BssR is a regulator of biofilm formation, and the version targeted here comes from Klebsiella pneumoniae.

Target sequence: MTVRRTWTLHQLQNTRAGVLLRKAKGYMSVSENDHLRDNLFELCREMHAQAPRLQNAISPEERDVLRLAGESVAAAALCLMSGHHDCPLYIAVNVEKLERCLTGLTSNIHKLNKLAPITHA

The starting design, a 63-residue minibinder with three helices: MERYYRQAIDVFRLIVESLSPENRKEFLEFIKRMRKEYSSGDFHDEYTISLLSDVIEMVEKFL

Folding the sequences together gives this model.
Amino acid sequence: MTVRRTWTLHQLQNTRAGVLLRKAKGYMSVSENDHLRDNLFELCREMHAQAPRLQNAISPEERDVLRLAGESVAAAALCLMSGHHDCPLYIAVNVEKLERCLTGLTSNIHKLNKLAPITHA
Amino acid sequence: MERYYRQAIDVFRLIVESLSPENRKEFLEFIKRMRKEYSSGDFHDEYTISLLSDVIEMVEKFL
């Protein structure tokens, strides 16, 4: 139960909340969409950059869950690429793909909790 | 718009550069799965499909 795992779970929960908000709005300005997309890509990069630093601190099973969680974050970011042409001020997104991303994020958060529940000591 | 396309490519490059060879193969399979998902169904997102195709080509260079 490390600070890195607590940080990761917190970031995944924040990501899920952001994706939920994006889905609920239906339309988002280009600026708002780009900001969320860029944050998701940066989180994905940060999660993958941490893997070598955690090699000796986490089990292979936990490493796989973290990899899949990073993939779920990348998938959400990719959903936010899709509205850029033909919509200069506002972007509509594929709600079905966002729901699939939310399902993936939720599943990976659940798996991470099962492996080693985060405690707030 | 094309600036954001390049930024996404650069992020994926940094990710791939940080991965072990084994994990690069797993990442490649993930990207191929994503492209397959974007190529099916009722959407017309050629920019995302093109991006994923470029990422696949890039990752293959690191294998």

The site was a mostly helical face of BssR. Nonpolar target residues such as F41, C44, A74, L78 and M81 lay among charged and polar ones, including R45, H48, R67, E71 and K97. All structures and binding effects here were predicted from modelled interfaces, not measured. Every substitution was in the binder, and the partners a binder residue is said to touch belong to the target.

## Variant 1: I15→T, F30→L, Y47→A

This variant changed one residue on each helix. Binder I15 had rested against target C44, R45 and H48, F30 against E71 and A74, and Y47 against H85. The new binder was predicted to bind far more weakly than the starting design, which remained the current lead.

No reliable bound arrangement emerged. All three side chains had shrunk, so lost nonpolar packing was a likely cause, though the blame could not be divided.

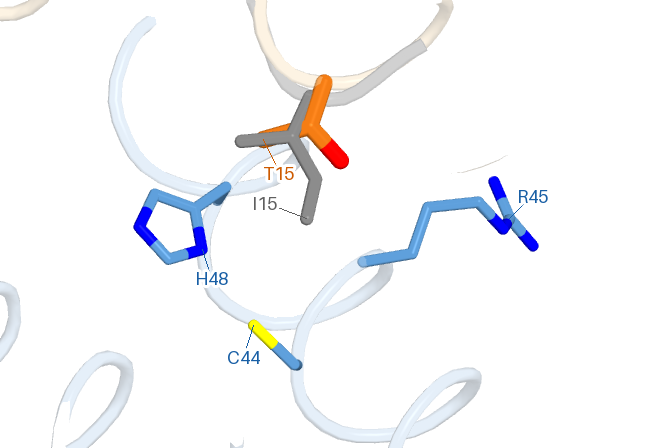
I15→T, overlaid on the earlier pose near target C44, R45 and H48, with the old side chain gray, the new one orange and target residues blue. Dashes in these pictures mark polar contacts in a single prediction; some don't hold up in repeat predictions, and the text doesn't count them.

## Variant 2: M1→L, Y4→D, E37→H

Binder M1 had touched target H84, while Y4 lay against D34 and R37 and hydrogen-bonded to D34. Binder E37 had a backbone hydrogen bond with K97. With these substitutions, the target was expected to be held more weakly, and they were dropped.

The binder's placement was too uncertain to read contacts from. One possibility was that the new aspartate repelled target D34.

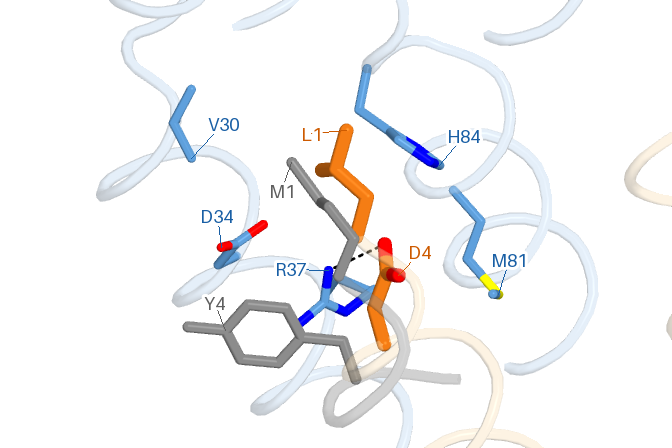
Y4→D and M1→L beside target D34, R37, M81 and H84.

## Variant 3: I15→E, E37→L

A charged side chain replaced the isoleucine facing target C44, R45 and H48, and leucine replaced the glutamate near K97. The computed outcome for engagement of the target was a large loss, so the starting design stayed.

Again there was no dependable pose. Burying a carboxylate means stripping away its water, a cost that nearby target R45 may not have repaid.

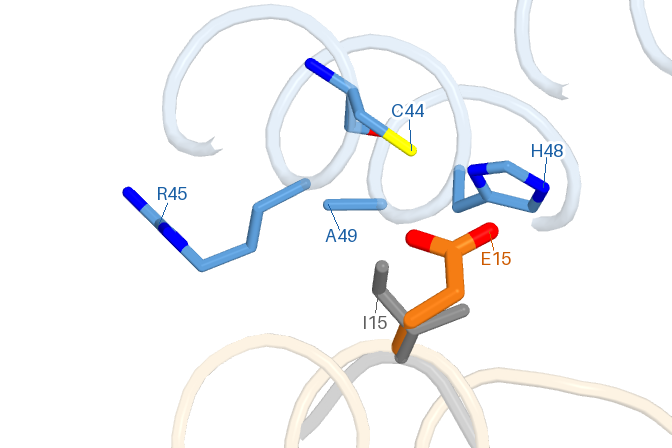
I15→E, overlaid on the earlier pose, with target C44, R45, H48 and A49.

## Variant 4: S20→D, E26→K

Binder S20, in the loop after helix 1, had no regular partner. E26, on helix 2, lay against target R67 and formed a salt bridge with it. This binder was predicted to bind more strongly, and it became the current lead.

K26 bridged to target D64 while still leaning on R67, despite their shared positive charge. D20 grazed Q55 and R63, and binder E37 lost its backbone hydrogen bond. The new charges perhaps complemented target R63 and D64 well enough to outweigh the repulsion.

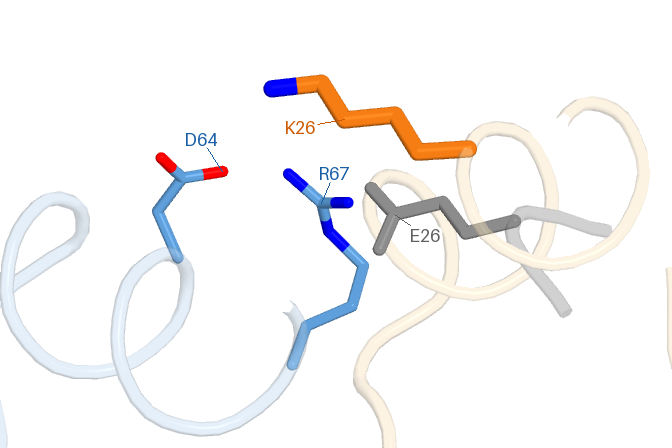
E26→K with target D64 and R67.

## Variant 5: S18→M, F43→D, S50→R

In the current lead, S18 on helix 1 touched and hydrogen-bonded to target H48, loop residue F43 touched N94, and S50 on helix 3 had no lasting contact. Adopting the three substitutions was predicted to tighten the hold on the target, and all were carried forward.

M18 reached target M47, A51 and L66, while neither D43 nor R50 found a stable partner. Binder I15 also shifted from H48 to A74. Methionine's long, flexible chain suits a nonpolar patch, making it the likeliest contributor, although it was not tested alone.

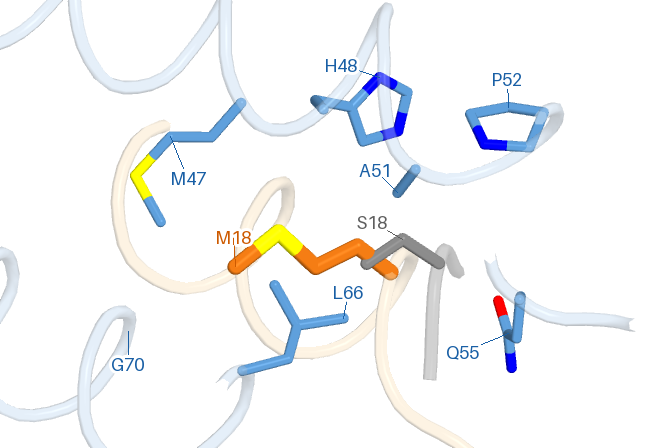
S18→M among target M47, H48, A51 and L66.

## Variant 6: Y4→T, L14→W, M34→E

On helix 1, Y4 had contacted target R37, L80 and M81 and hydrogen-bonded to the backbone of A77 and M81, while L14 covered F41, C44, R45 and H48. M34, on helix 2, sat against L78. The modelled result was an improvement in engagement, and this variant became the current lead.

T4 settled against target R37, F41 and M81, and W14 lay across C44, R45 and H48. E34 kept the L78 contact and added a salt bridge to K97. That charge pair and tryptophan's broad ring may have more than made up for the hydrogen bonds lost at binder positions 4 and 7.

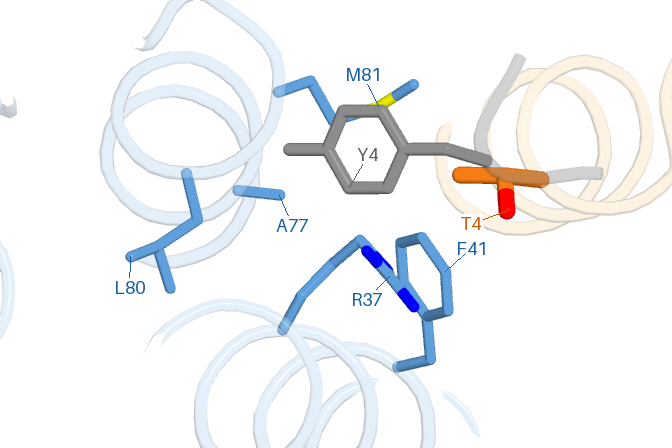
Y4→T with target R37, F41, A77, L80 and M81.

## Variant 7: L19→A, D20→H, F30→M

In the binder's loop, L19 had pressed against target L66 and R67, and D20 had brushed R63. F30 spanned E71, A74 and A75. Predicted binding was far weaker than for the current lead, which was kept.

H20 contacted target Q55 and R63, but A19 fell out of contact and M30 retained only E71. Uncovering L66 and the two alanines probably cost more than the histidine offered.

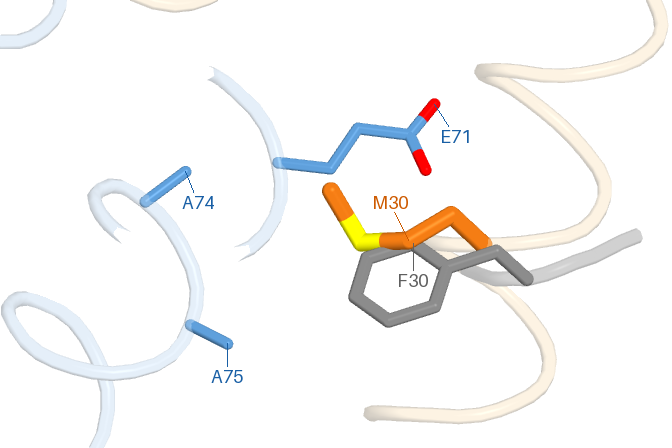
F30→M opposite target E71, A74 and A75.

## Variant 8: D20→E, F27→W

Both substitutions enlarged a side chain while keeping its character. Binder D20 had skimmed target R63, and F27 on helix 2 had rested on E71. With them in place, the target was expected to be held far more weakly, so neither was kept.

E20 had no consistent partner, while W27 touched both H48 and E71. Several contacts along binder helix 1 rearranged. The larger ring may have nudged that helix, but the contacts did not explain so large a loss.

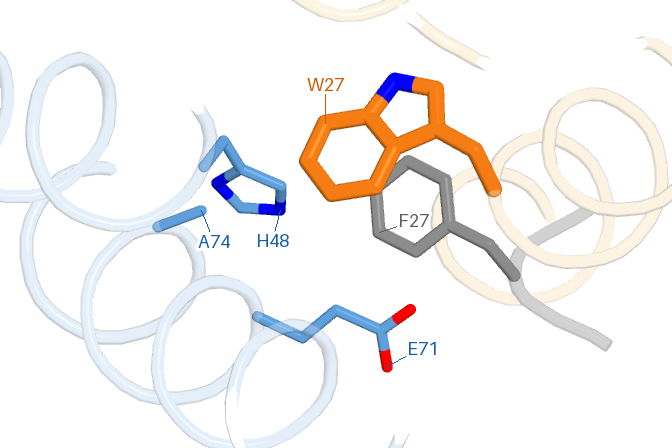
F27→W near target H48, E71 and A74.

## Variant 9: E17→K, E34→Y, L52→E

Binder E17 had hydrogen-bonded to target H48. E34 and helix 3's L52 both touched L78, and E34 also paired with K97. The predicted effect on engagement was a large loss, and the current lead stood.

K17 and E52 made no lasting contacts, and Y34 lay on target A75 and L78. Both salt bridges to K97, from binder positions 34 and 37, disappeared. Losing them, along with the leucine beside L78, plausibly drove the decline.

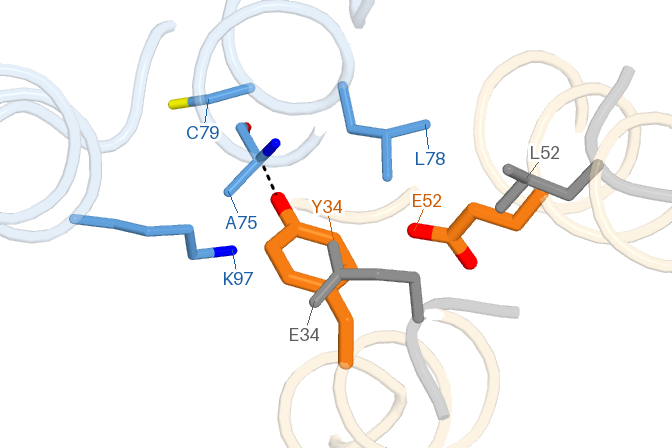
E34→Y and L52→E around target A75, L78, C79 and K97.

## Variant 10: V11→A, N23→H, E60→K

Binder V11 had touched target F41 and C44, N23 lay against R67 and hydrogen-bonded to it, and E60 had no regular partner. This binder was predicted to bind about as strongly as the current lead and did not replace it.

A11 kept both of valine's partners. H23 contacted target R63, D64 and R67, hydrogen-bonding to D64, and K60 stayed unengaged. Preserved packing and an exchanged hydrogen bond would fit the tie, though opposing effects could also have cancelled.

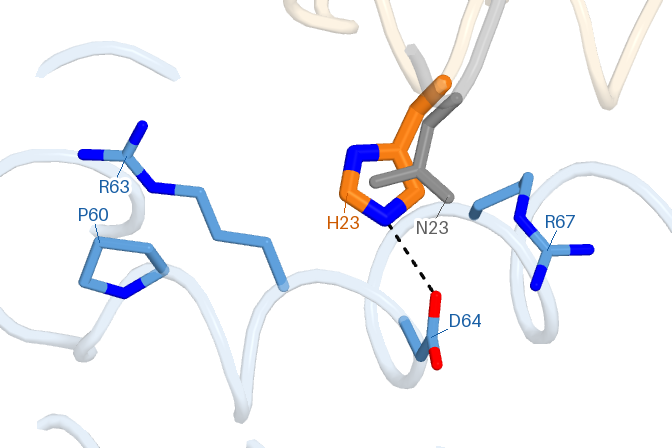
N23→H with target P60, R63, D64 and R67.

## Variant 11: M18→A, F27→R

Binder M18 had nestled among target M47, A51 and L66, with a backbone hydrogen bond to Q55, and F27 had leaned on E71. These substitutions were predicted to loosen the hold on the target greatly and were set aside.

The complex could not be modelled with confidence. Alanine was presumably too short to fill methionine's patch, and any attraction between the new arginine and target E71 apparently failed to compensate.

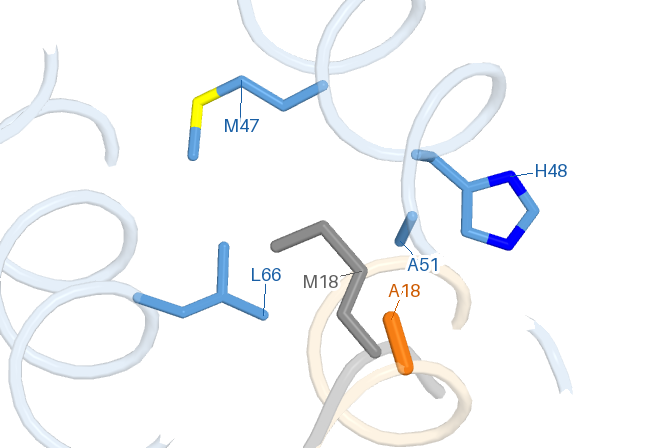
M18→A, overlaid on the earlier pose, with target M47, H48, A51 and L66.

## Variant 12: Q7→S, D45→N

Binder Q7 had lain against target F41, while loop residue D45 only just reached S82. The computed outcome was a loss of engagement, leaving the current lead unchanged.

N45 kept the same faint contact, but S7 no longer reached the target, and neighboring helix 1 contacts shifted. The shorter side chain at position 7 therefore seemed the likelier cause.

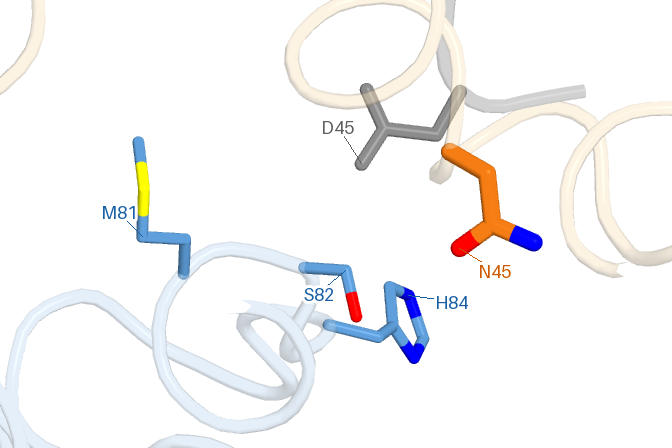
D45→N near target M81, S82 and H84.

## Variant 13: F12→A, E17→Q, N23→E

Binder F12 had covered target A74 and L78, while E17 and N23 hydrogen-bonded to H48 and R67 respectively. The variant was predicted to bind more weakly than the current lead and was not kept.

A12 and Q17 lost touch with the target, while E23 traded R67 for a salt bridge to R63. That bridge was probably too little to replace an aromatic contact and the hydrogen bonds.

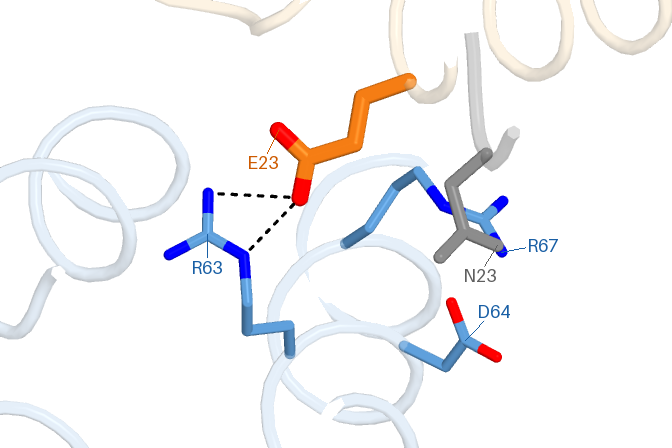
N23→E beside target R63, D64 and R67.

## Variant 14: F12→D, F30→G

These two binder rings met at target A74, with F12 also touching L78 and F30 also touching E71 and A75. Without them, the target was expected to be held far more weakly, and the current lead was retained.

No trustworthy pose was found. Aspartate is a poor match for a nonpolar surface, and glycine both removes packing and tends to destabilize helices, so the interface and the fold may each have suffered.

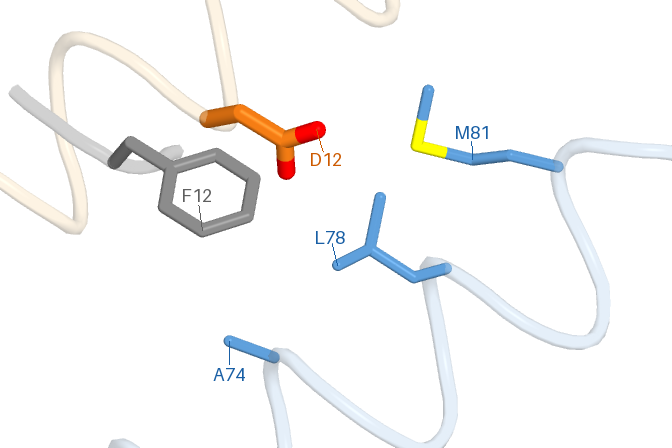
F12→D with target A74, L78 and M81.

## Variant 15: W14→Q, M18→W, F30→H

Binder W14 had covered target C44, R45 and H48, M18 had occupied the patch at M47, A51 and L66, and F30 had spanned E71, A74 and A75. The modelled result for engagement was a large loss, and the substitutions were discarded.

Q14 made only a hydrogen bond to target R45, and H30 touched only E71. W18 hydrogen-bonded to H48 and contacted A51, P52 and L66, but missed M47. The new hydrogen bonds seemed a poor exchange for the nonpolar fit.

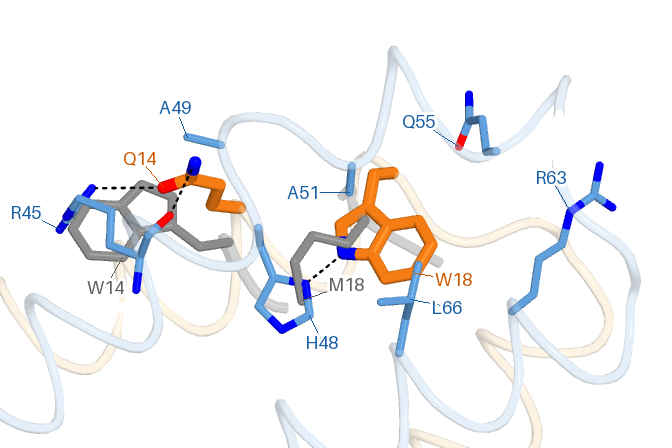
M18→W and W14→Q among target R45, H48, A51 and L66.

## Variant 16: Y5→V, Y47→D, L52→V

Binder Y5 had grazed target M81. On helix 3, Y47 rested on M81 and L52 on L78. This binder was predicted to bind more weakly than the current lead, which stayed in place.

V52 still reached L78, but neither V5 nor D47 held a contact. Reduced coverage of target M81 was a reasonable explanation.

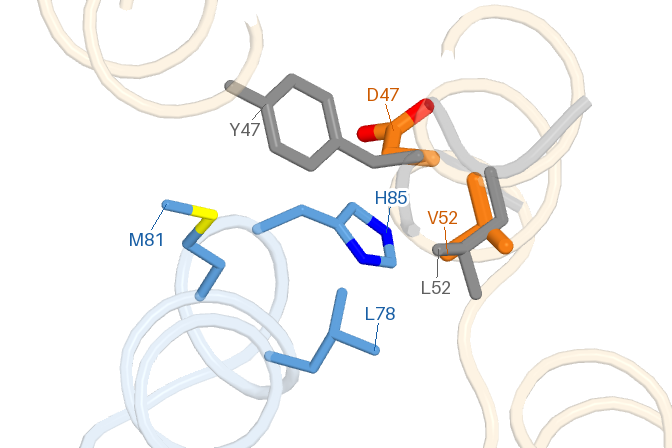
L52→V and Y47→D near target L78, M81 and H85.

## What BssR wants from a binder

The best design was variant 6, predicted to bind far more strongly than the start. It carried Y4→T, L14→W, S18→M, S20→D, E26→K, M34→E, F43→D and S50→R.

Final sequence: MERTYRQAIDVFRWIVEMLDPENRKKFLEFIKRERKEYSSGDDHDEYTIRLLSDVIEMVEKFL

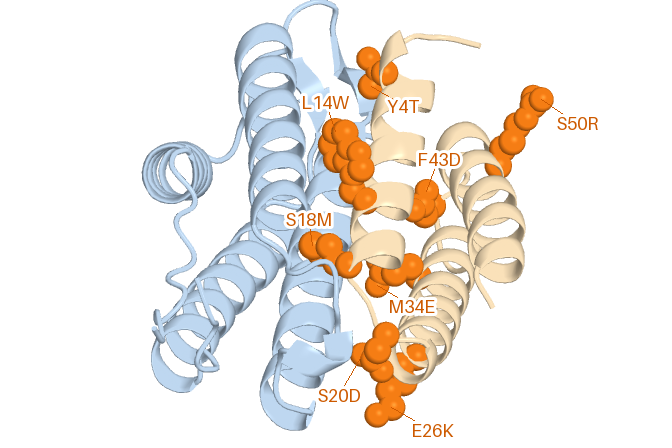
The final complex, with the target pale blue, the binder pale orange and side chains that differ from the start as orange spheres.

Because substitutions came in groups, the preferences at single positions are inferences. The predictions favor a broad nonpolar face. On binder helix 1, that means F12 over target A74 and L78, a large hydrophobic residue at 14 and isoleucine at 15 around C44, and methionine at 18 against M47, A51 and L66. Binder L19, F27 and F30 extend this face across target L66, E71, A74 and A75, while Y47 and L52 cover M81 and L78.

Around that core, the predictions favor complementary polar groups: acidic residues at binder positions 34 and 37 for target K97, E17 for H48, and D20 with K26 near R63 and D64. Binder positions 11, 23 and 60 appear to allow some variation.

The predictions disfavor shrinking the core side chains or making them polar, particularly at binder positions 12, 15, 18 and 30. Extra bulk is no safe alternative, since variants with tryptophan at 18 or 27 had much weaker predicted binding. Above all, they argue against giving up well-fitted nonpolar packing to gain a hydrogen bond or salt bridge.